# Nanobody swaps against a bacterial 2Fe-2S ferredoxin-type domain-containing protein

Target: MPIVTLMPSGRFIEVPSGTLLFDAACRAGLPVASSCSAEAVCGKCVMKIQSGMEKLSAPTEHEKRLLLRDKREASERISCMVRLYGDCTVSTSYW

Starting nanobody, numbered sequentially along the chain: QVQLVESGGGSVQAGGSLRLSCAASGVIDRIHLEGWFRQAPGKQREFVAAIIIRNGNTYYADSVKGRFTITRDNAKNTMYLQMDSLKPEDTAVYYCNAKVLVSHEEQEDYWGQGTQVTVSS

A model of the two together, with the target as the first chain:
């Protein structure tokens, strides 16, 4: 089962493969910014992928448009649109 | 139970170097993450550096990037923090930390007793 590590807090959680990254962070007890309740509309549940980007689902065209609209960096993903299939480490400024 | 024993703290002049050590013992098979935190008087404890045991990946606070290096000797179950180019603002009690996977959704933290680092100008 993949382990998601949430930095800098150092929380981590072991979840089934294919788990939504947003859900993993919430189940680990950390706040995730969202104005759309993870319905893939607002693009505010952004996380920086510190490692394990290759273990995440590829971005959809919808995610790419939101990331571009909001001028997000290449290392950033919208967690409510990302499924994880292996170990990864993610961060936000407010964890 | 995990026991953490720190060493290597002390006093140095600004621009100097120190190396901290943290030896882990006890039930260490489930440690996922080890790291260093620091606390200056009147301030909250802050993250400094961490290392993930499974893959050796490291993470640093922005304030220490390029100056501090975390490493681990897995054979000795000992973590190190090499601190170079020290500044007076690095003065703090430094704590080693180990985070253990207890269940899929539950973790435990273990802390060392802390070691004082003092950097004078």
């Amino acid at each position: 089962m993949p382990i998601v590590t949430l930095m800098p807090s150092g929380r981590f959680i072991e979840v089934p493969s294919g788990t939504l990254l947003f859900d993993a962070a919430c189940r680990a007890g950390l706040p995730v910014a969202s104005s759309c309740s993870a319905e893939a509309v607002c693009g505010k549940c952004v996380m920086k992928i510190q490692s394990g980007m290759e273990k995440l689902s590829a971005p959809t065209e919808h995610e790419k448009r939101l990331l571009l609209r909001d001028k997000r960096e290449a290392s950033e993903r919208i967690s409510c649109m990302v499924r994880l299939y292996g170990d990864c480490t993610v961060s936000t400024s407010y964890w | 139970q995990v026991q953490l024993v720190e060493s290597g703290g002390g006093s140095v002049q600004a621009g100097g170097s120190l190396r901290l050590s943290c030896a882990a013992s006890g039930v260490i098979d489930r440690i996922h993450l080890e790291g260093w935190f620091r606390q200056a008087p009147g301030k909250q404890r802050e993250f400094v550096a961490a290392i993930i045991i499974r893959n050796g990946n490291t993470y640093y606070a922005d304030s220490v990037k390029g100056r501090f290096t975390i490493t681990r000797d897995n054979a000795k179950n000992t973590m190190y923090l090499q601190m170079d180019s020290l500044k007076p603002e690095d003065t703090a009690v430094y704590y080693c930390n180990a985070k253990v996977l207890v269940s899929h959704e539950e973790q435990e933290d273990y802390w060392g007793q802390g070691t004082q680092v003092t950097v004078s100008s």

All structures and binding effects here are computed predictions, with no input from experimental measurements.

## Step 1: His32 to Asp, Leu33 to Phe, Tyr59 to Asp

How do these CDR1 and CDR2 swaps compare with the starting nanobody, our reference?

Result: Predicted affinity decreases sharply, so the reference stays. In it, His32 hydrogen-bonds to target Thr5 and Leu33 touches target Gly10. Tyr59 lies against target Met7, Gln50 and Thr89, hydrogen-bonding to Ser51 and Thr89. The variant has no reliable pose, but a short, charged aspartate probably cannot match tyrosine's reach.

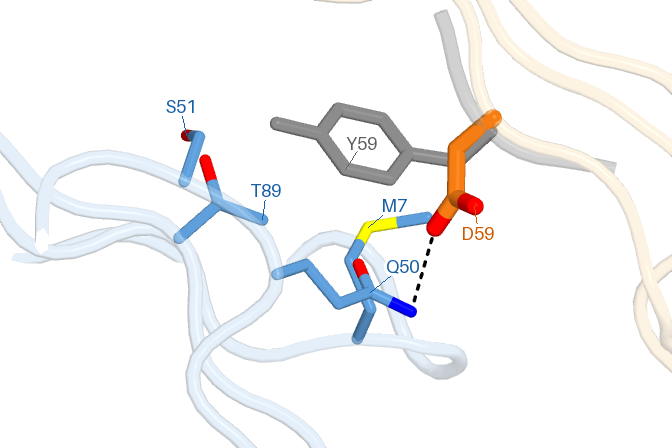
Tyr59 to Asp, old side chain gray and new orange, with target Met7, Gln50, Ser51 and Thr89 in blue. These views use one predicted model apiece and draw its polar contacts as dashes; the text counts only contacts that most of the models share.

## Step 2: Arg54 to Met, Tyr59 to Gly

What happens when both swaps fall in CDR2?

Result: The variant ranks far lower and is dropped. Its placement is uncertain, but methionine cannot keep Arg54's salt bridge to target Asp87, and glycine removes Tyr59's side chain altogether. Either loss could matter.

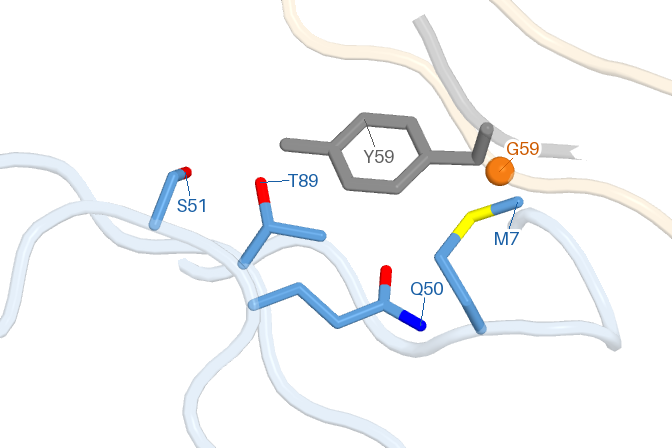
Tyr59 to Gly beside target Met7, Gln50, Ser51 and Thr89.

## Step 3: Leu33 to Phe, Lys99 to Gly, Leu101 to Trp

What comes of adding rings to CDR1 and CDR3 while trimming a lysine?

Result: Predicted affinity increases, and this becomes the reference. Phe33 keeps target Gly10 and adds Phe12, which Gly99 now only grazes after losing Lys99's packing. Trp101 extends beyond target Phe12 to Ile3, Ile13 and Glu14. Broader nonpolar coverage may outweigh losing His32's contact with target Ile3 and Asn57's hydrogen bond to target Ser51.

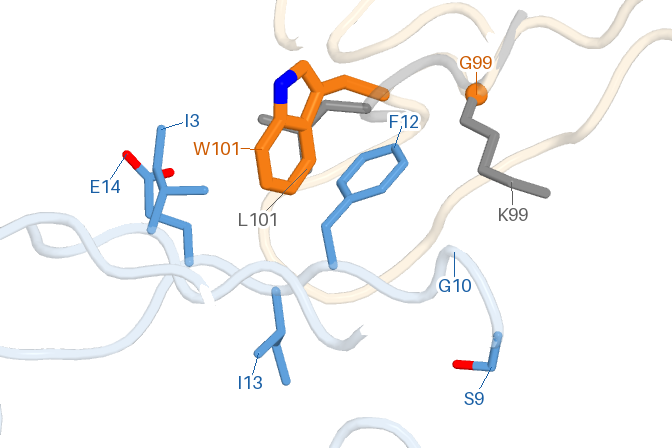
Leu101 to Trp and Lys99 to Gly around target Ile3, Gly10, Phe12, Ile13 and Glu14.

## Step 4: His32 to Tyr, His104 to Ser

How does replacing histidines in CDR1 and CDR3 turn out?

Result: The pair is predicted to be strongly deleterious and is discarded. In the reference, His32 meets target Thr5 and Phe12, while His104 rests against target Glu14, their backbones hydrogen-bonded. With no dependable pose, neither swap can be singled out.

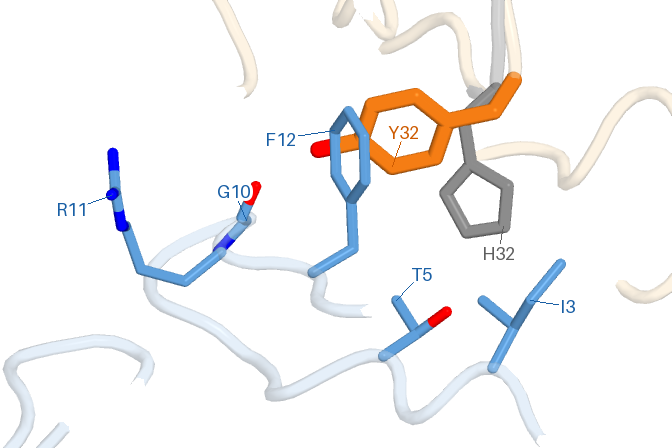
His32 to Tyr, overlaid on the reference pose near target Ile3, Thr5 and Phe12.

## Step 5: His32 to Tyr, Trp101 to Leu

How does Tyr32 fare with a different CDR3 partner?

Result: This design ranks higher and takes over as the reference. Tyr32 retains the target Thr5 hydrogen bond and Phe12 contact, and its longer side chain reaches Ile3. Phe33 gains target Thr5. Leu101 gives up target Ile3 and Ile13 but holds Phe12 and Glu14. Since Tyr32 is acceptable here, serine at 104 becomes the likelier problem in step 4.

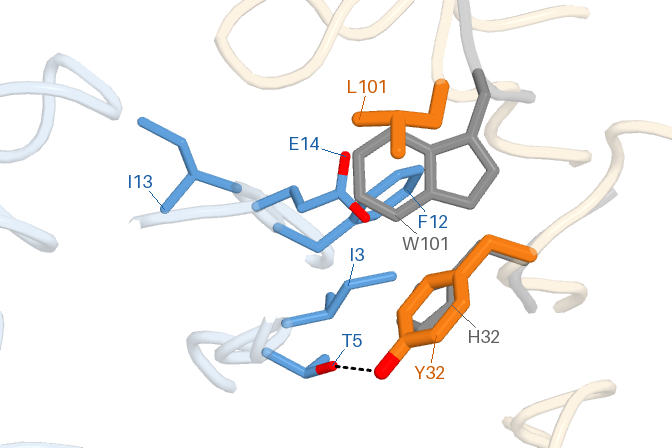
Trp101 to Leu and His32 to Tyr with target Ile3, Thr5, Phe12, Ile13 and Glu14.

## Step 6: Tyr59 to His, Leu101 to Lys, Gln107 to Leu

What follows from changing polarity across CDR2 and CDR3?

Result: Predicted affinity is much lower; the reference stands. No trustworthy pose emerges. Histidine is shorter than Tyr59, lysine puts charge near target Phe12 and Glu14, and leucine cannot reproduce Gln107's hydrogen bonds to the backbone of target Gly10 and Phe12.

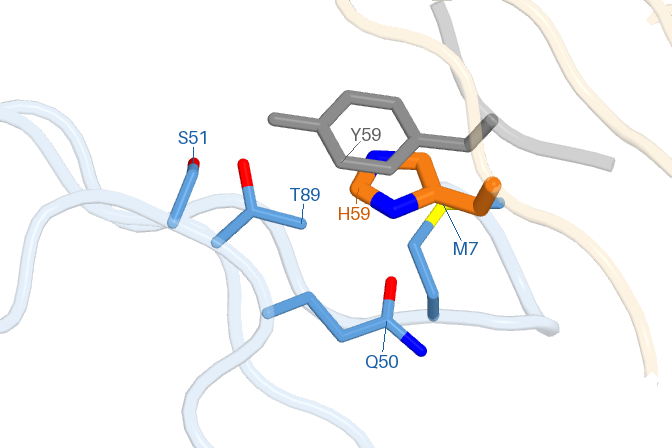
Tyr59 to His near target Met7, Gln50, Ser51 and Thr89.

## Step 7: Phe33 to Ile, Leu101 to Lys

What does Lys101 do alongside a smaller CDR1 residue?

Result: The swaps are predicted to stabilize the complex and are carried forward. Lys101 still packs against target Phe12 and Glu14 and adds a salt bridge to Glu14, suiting its oily stem and charged tip. Ile33 keeps only target Phe12, shedding Thr5, Met7 and Gly10, but Tyr32 now packs against target Thr5 and Tyr59 against Met7. The salt bridge plausibly helps, though neither swap is tested alone.

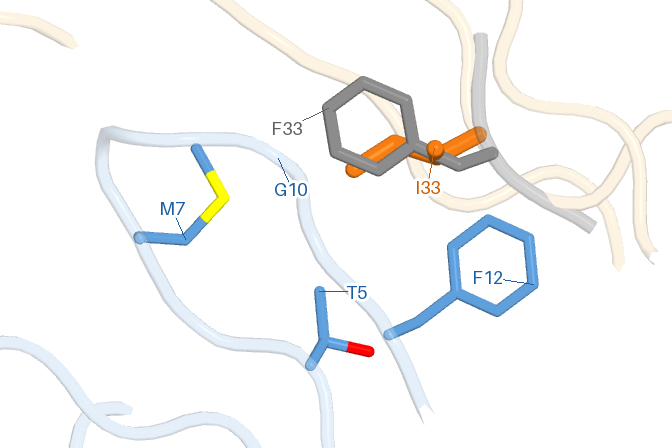
Phe33 to Ile facing target Thr5, Met7, Gly10 and Phe12.

## Step 8: Tyr59 to Asp, Gly99 to Pro

How do an acid in CDR2 and a proline in CDR3 perform?

Result: They rank far lower and are set aside. The pose is unresolved. Aspartate again removes Tyr59's ring, while proline may constrain the backbone where Gly99 skims target Phe12.

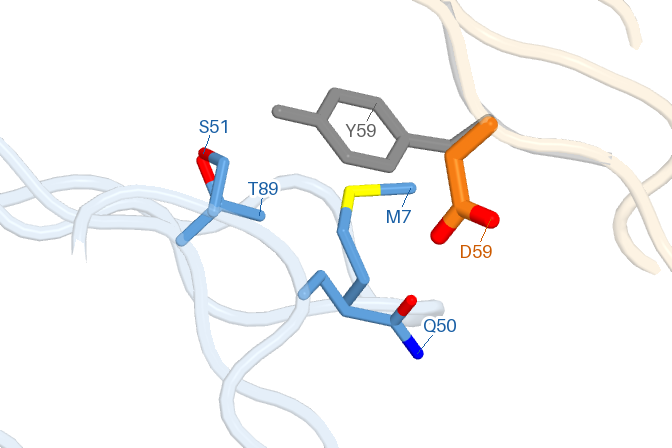
Tyr59 to Asp, overlaid on the reference pose by target Met7, Gln50, Ser51 and Thr89.

## Step 9: His104 to Arg, Glu105 to Asp, Gln107 to Glu

What happens when CDR3's charges are rearranged?

Result: Predicted affinity decreases steeply, leaving the reference unchanged. There is no convincing pose. Arginine may fit poorly where His104 meets target Met1 and Glu14, and aspartate shortens Glu105's reach toward target Arg27. Glutamate lacks the amide hydrogens Gln107 can donate to the target backbone.

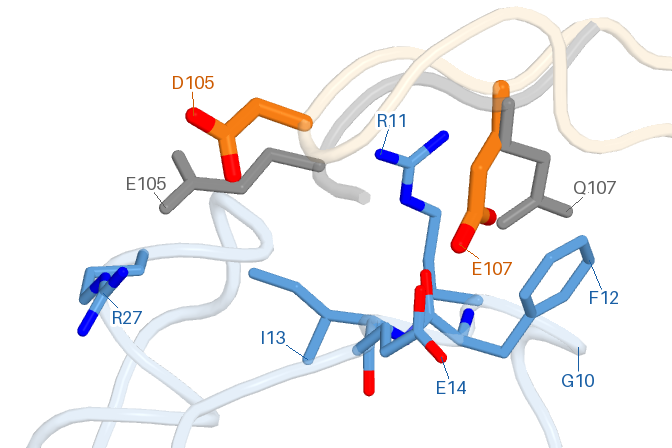
Glu105 to Asp and Gln107 to Glu, overlaid on the reference pose near target Gly10, Phe12, Ile13 and Arg27.

## Step 10: Tyr32 to Met, Glu105 to Asp, Asp109 to Gln

Where does a CDR1 methionine with these CDR3 swaps rank?

Result: It ranks far below the reference and is not kept. Met32 retains target Phe12 but loses Ile3 and Thr5, hydrogen bond included. Asp105 still touches target Ile13 without bridging to Arg27, suggesting that length matters as well as charge. Position 109 stays peripheral. Lys101 also loses its packing against target Glu14, and Gln107 its bond to target Gly10.

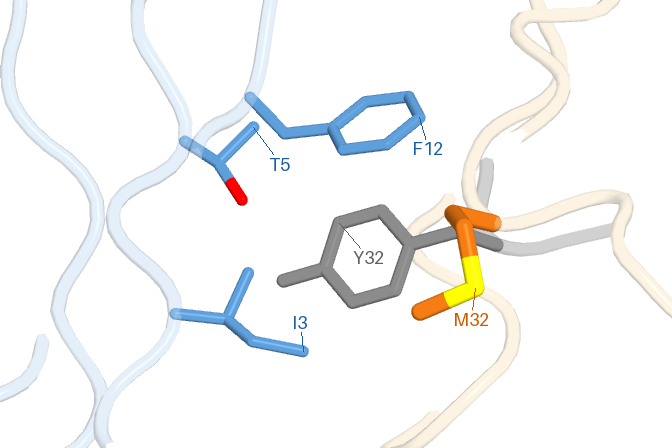
Tyr32 to Met against target Ile3, Thr5 and Phe12.

## Step 11: Tyr32 to Phe, Ala50 to Gly, Gln107 to Lys

What is the effect of a swap in each CDR?

Result: The set is predicted to destabilize the complex greatly, and the reference remains. The variant cannot be placed reliably. Phenylalanine lacks the hydroxyl for bonding to target Thr5, and lysine brings positive charge near target Arg11. Ala50 only brushes target Met7, so glycine has little contact to lose.

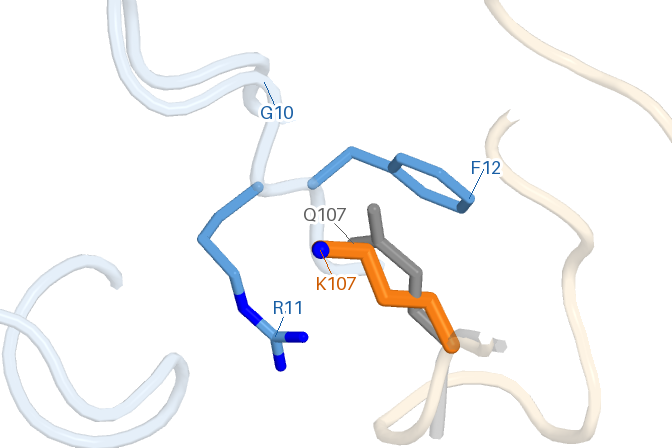
Gln107 to Lys, overlaid on the reference pose along target Gly10, Arg11 and Phe12.

## Step 12: Ile52 to Leu, Arg54 to Glu

How does CDR2 respond to an isomer and a charge reversal?

Result: Predicted affinity is far lower, so both are discarded. Leucine changes the branching where Ile52 touches target Thr5. Glutamate replaces Arg54, which meets target Ile3 and Asp87. Repulsion from Asp87 is plausible, but no firm pose confirms it.

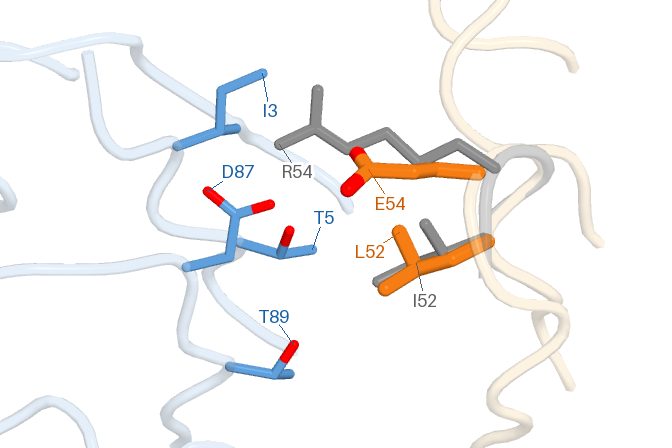
Ile52 to Leu and Arg54 to Glu, overlaid on the reference pose with target Ile3, Thr5 and Asp87.

## Step 13: Tyr32 to Arg, Gln107 to Leu

What if CDR1 gains charge while CDR3 loses an amide?

Result: These swaps are predicted to be highly deleterious; neither is kept. The pose is uncertain. Arginine may suit the nonpolar target Ile3 and Phe12 poorly, and Leu107's side chain cannot hydrogen-bond to the target backbone.

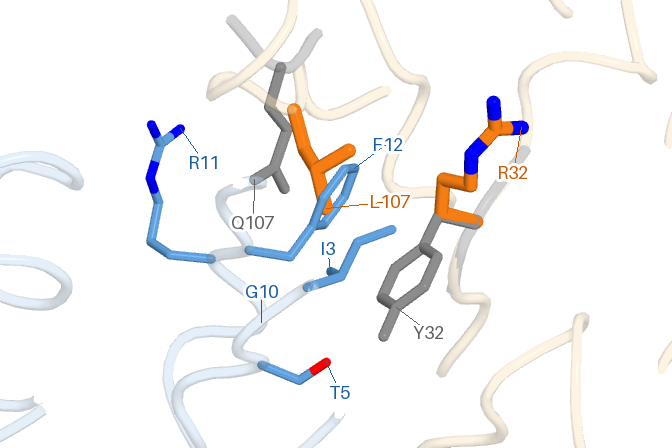
Gln107 to Leu and Tyr32 to Arg, overlaid on the reference pose around target Ile3, Thr5, Gly10 and Phe12.

## Step 14: Arg54 to Tyr, Asn57 to Phe, Tyr59 to Ala

How does moving CDR2's aromatic bulk play out?

Result: The design ranks much lower and is dropped. Without a reliable pose, there is no sign that the new rings compensate for losing the target Asp87 salt bridge and Tyr59's contacts. Asn57 has only a glancing contact with target Ser51 to give up.

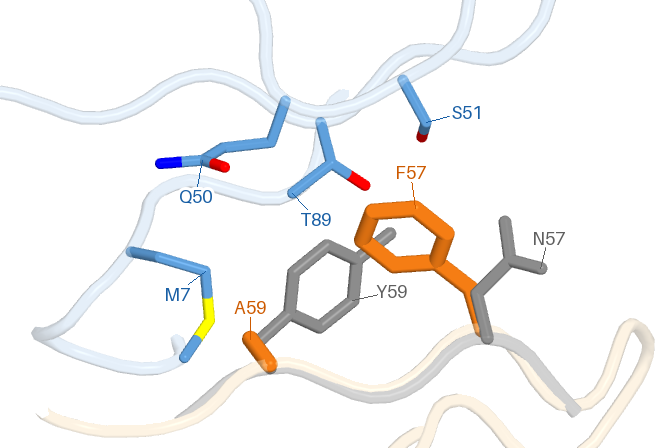
Tyr59 to Ala and Asn57 to Phe, overlaid on the reference pose near target Met7, Gln50, Ser51 and Thr89.

## Step 15: Tyr32 to Leu, Ile33 to Leu

What do adjacent leucines do in CDR1?

Result: Predicted affinity decreases greatly, and the reference holds. Leu33 adds target Thr5 and Gly10 to Phe12, but Leu32 keeps only Phe12, losing Ile3 and the Thr5 packing and hydrogen bond. Extra packing next door apparently cannot replace what Tyr32 supplies.

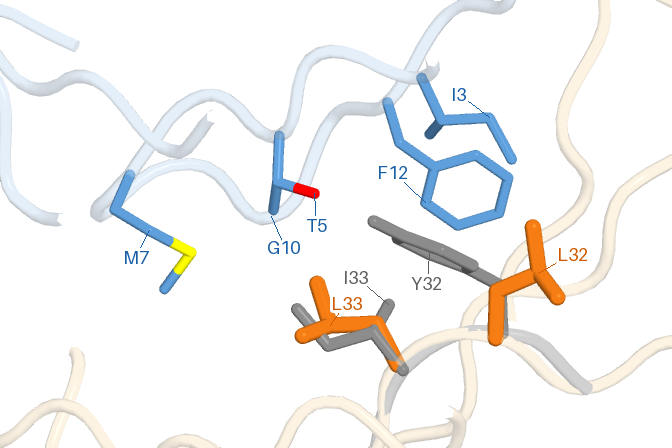
Ile33 to Leu and Tyr32 to Leu with target Ile3, Thr5, Gly10 and Phe12.

## Step 16: Ala50 to Tyr, Gly99 to Asp, His104 to Arg

How do larger side chains fare in CDR2 and CDR3?

Result: They rank far lower and are not adopted. No dependable pose shows why. Tyr50 might crowd target Met7, Asp99 puts charge near target Phe12, and Arg104 may disturb the pairing with target Glu14.

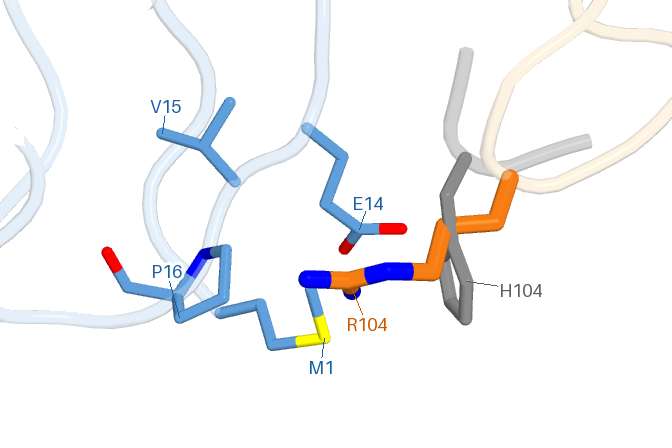
His104 to Arg, overlaid on the reference pose beside target Met1, Glu14, Val15 and Pro16.

## Step 17: Tyr32 to Leu, Arg54 to Ile, Val100 to Pro

What comes of nonpolar replacements in every CDR?

Result: They are predicted to destabilize the complex severely, so the reference stays. Placement is unreliable, but Leu32 and Ile54 cannot make the polar links to target Thr5 and Asp87. Val100 hardly touches target Phe12, so proline would probably act through loop shape.

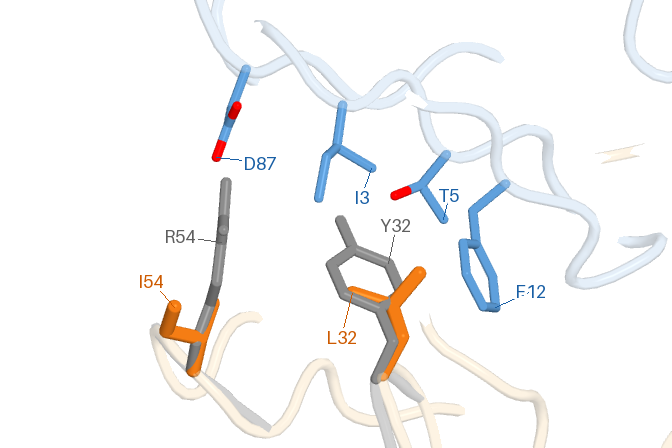
Tyr32 to Leu and Arg54 to Ile, overlaid on the reference pose with target Ile3, Thr5, Phe12 and Asp87.

## Step 18: Tyr32 to Leu, Ile52 to Val, Lys101 to Ser

How does shrinking a side chain in each CDR turn out?

Result: Predicted affinity is much lower, and the variant is discarded. Its pose is unclear. Both Leu32 and Val52 offer less to target Thr5, and serine cannot form Lys101's salt bridge to target Glu14.

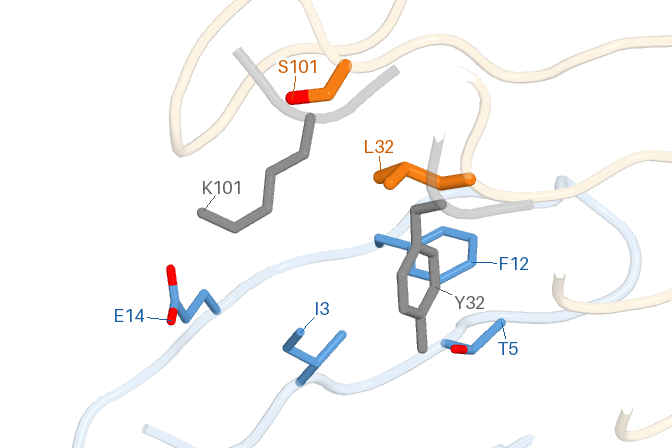
Tyr32 to Leu and Lys101 to Ser near target Ile3, Thr5, Phe12 and Glu14.

## Step 19: Tyr59 to Gln, Gly99 to Ile

What do an amide in CDR2 and a branched residue in CDR3 bring?

Result: The pair ranks far lower, leaving the reference in place. No credible pose is found. Glutamine can hydrogen-bond but lacks Tyr59's flat packing surface, and isoleucine may fit awkwardly beside target Phe12.

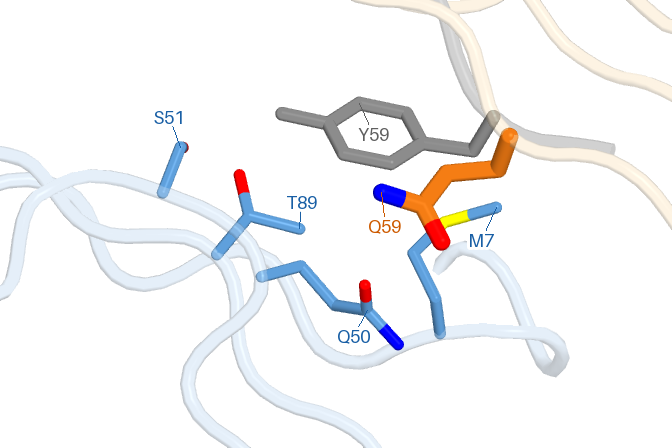
Tyr59 to Gln beside target Met7, Gln50, Ser51 and Thr89.

## The final design and what the target wants

The best design comes from step 7 and carries His32 to Tyr, Leu33 to Ile, Lys99 to Gly and Leu101 to Lys. It ranks far higher than the start, with a confidently predicted interface.

Final nanobody: QVQLVESGGGSVQAGGSLRLSCAASGVIDRIYIEGWFRQAPGKQREFVAAIIIRNGNTYYADSVKGRFTITRDNAKNTMYLQMDSLKPEDTAVYYCNAGVKVSHEEQEDYWGQGTQVTVSS

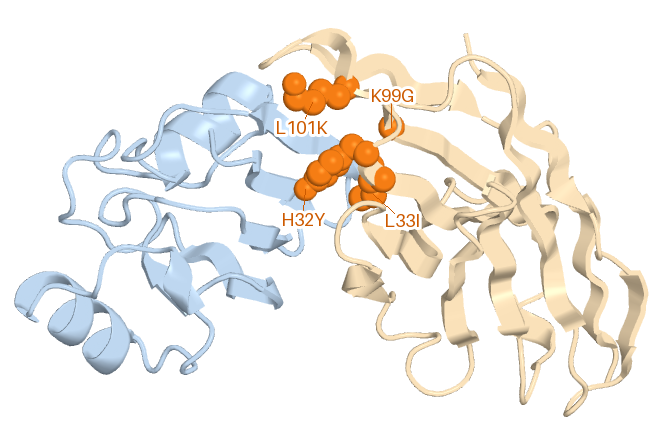
The final complex, target pale blue and nanobody pale orange, with side chains that differ from the start as orange spheres.

The predictions favor nonpolar packing around target Phe12, supported by well-placed polar groups. Position 32 suits tyrosine, which covers target Ile3 and Phe12 while hydrogen-bonding to Thr5. Ile33 adds nonpolar contact with Phe12, next to a small Gly99. Position 101 accepts leucine or tryptophan, but the best design uses lysine, which also pairs with target Glu14.

They also favor keeping CDR3's His104 against target Glu14, a full-length Glu105 for target Arg27, and Gln107's amide for the target backbone. In CDR2, Arg54 supplies positive charge for target Asp87, and Tyr59 offers a ring and hydroxyl to the target's Met7, Gln50, Ser51 and Thr89 patch. Ile52 covers target Thr5, and framework Phe47, never varied, covers target Met7 and Pro8.

Because swaps always come in groups, individual roles remain inferences. The predictions nonetheless argue against replacing Tyr59, His104 or Gln107, removing Arg54's charge, shortening Glu105, or trading Tyr32 for a side chain that cannot both pack and hydrogen-bond.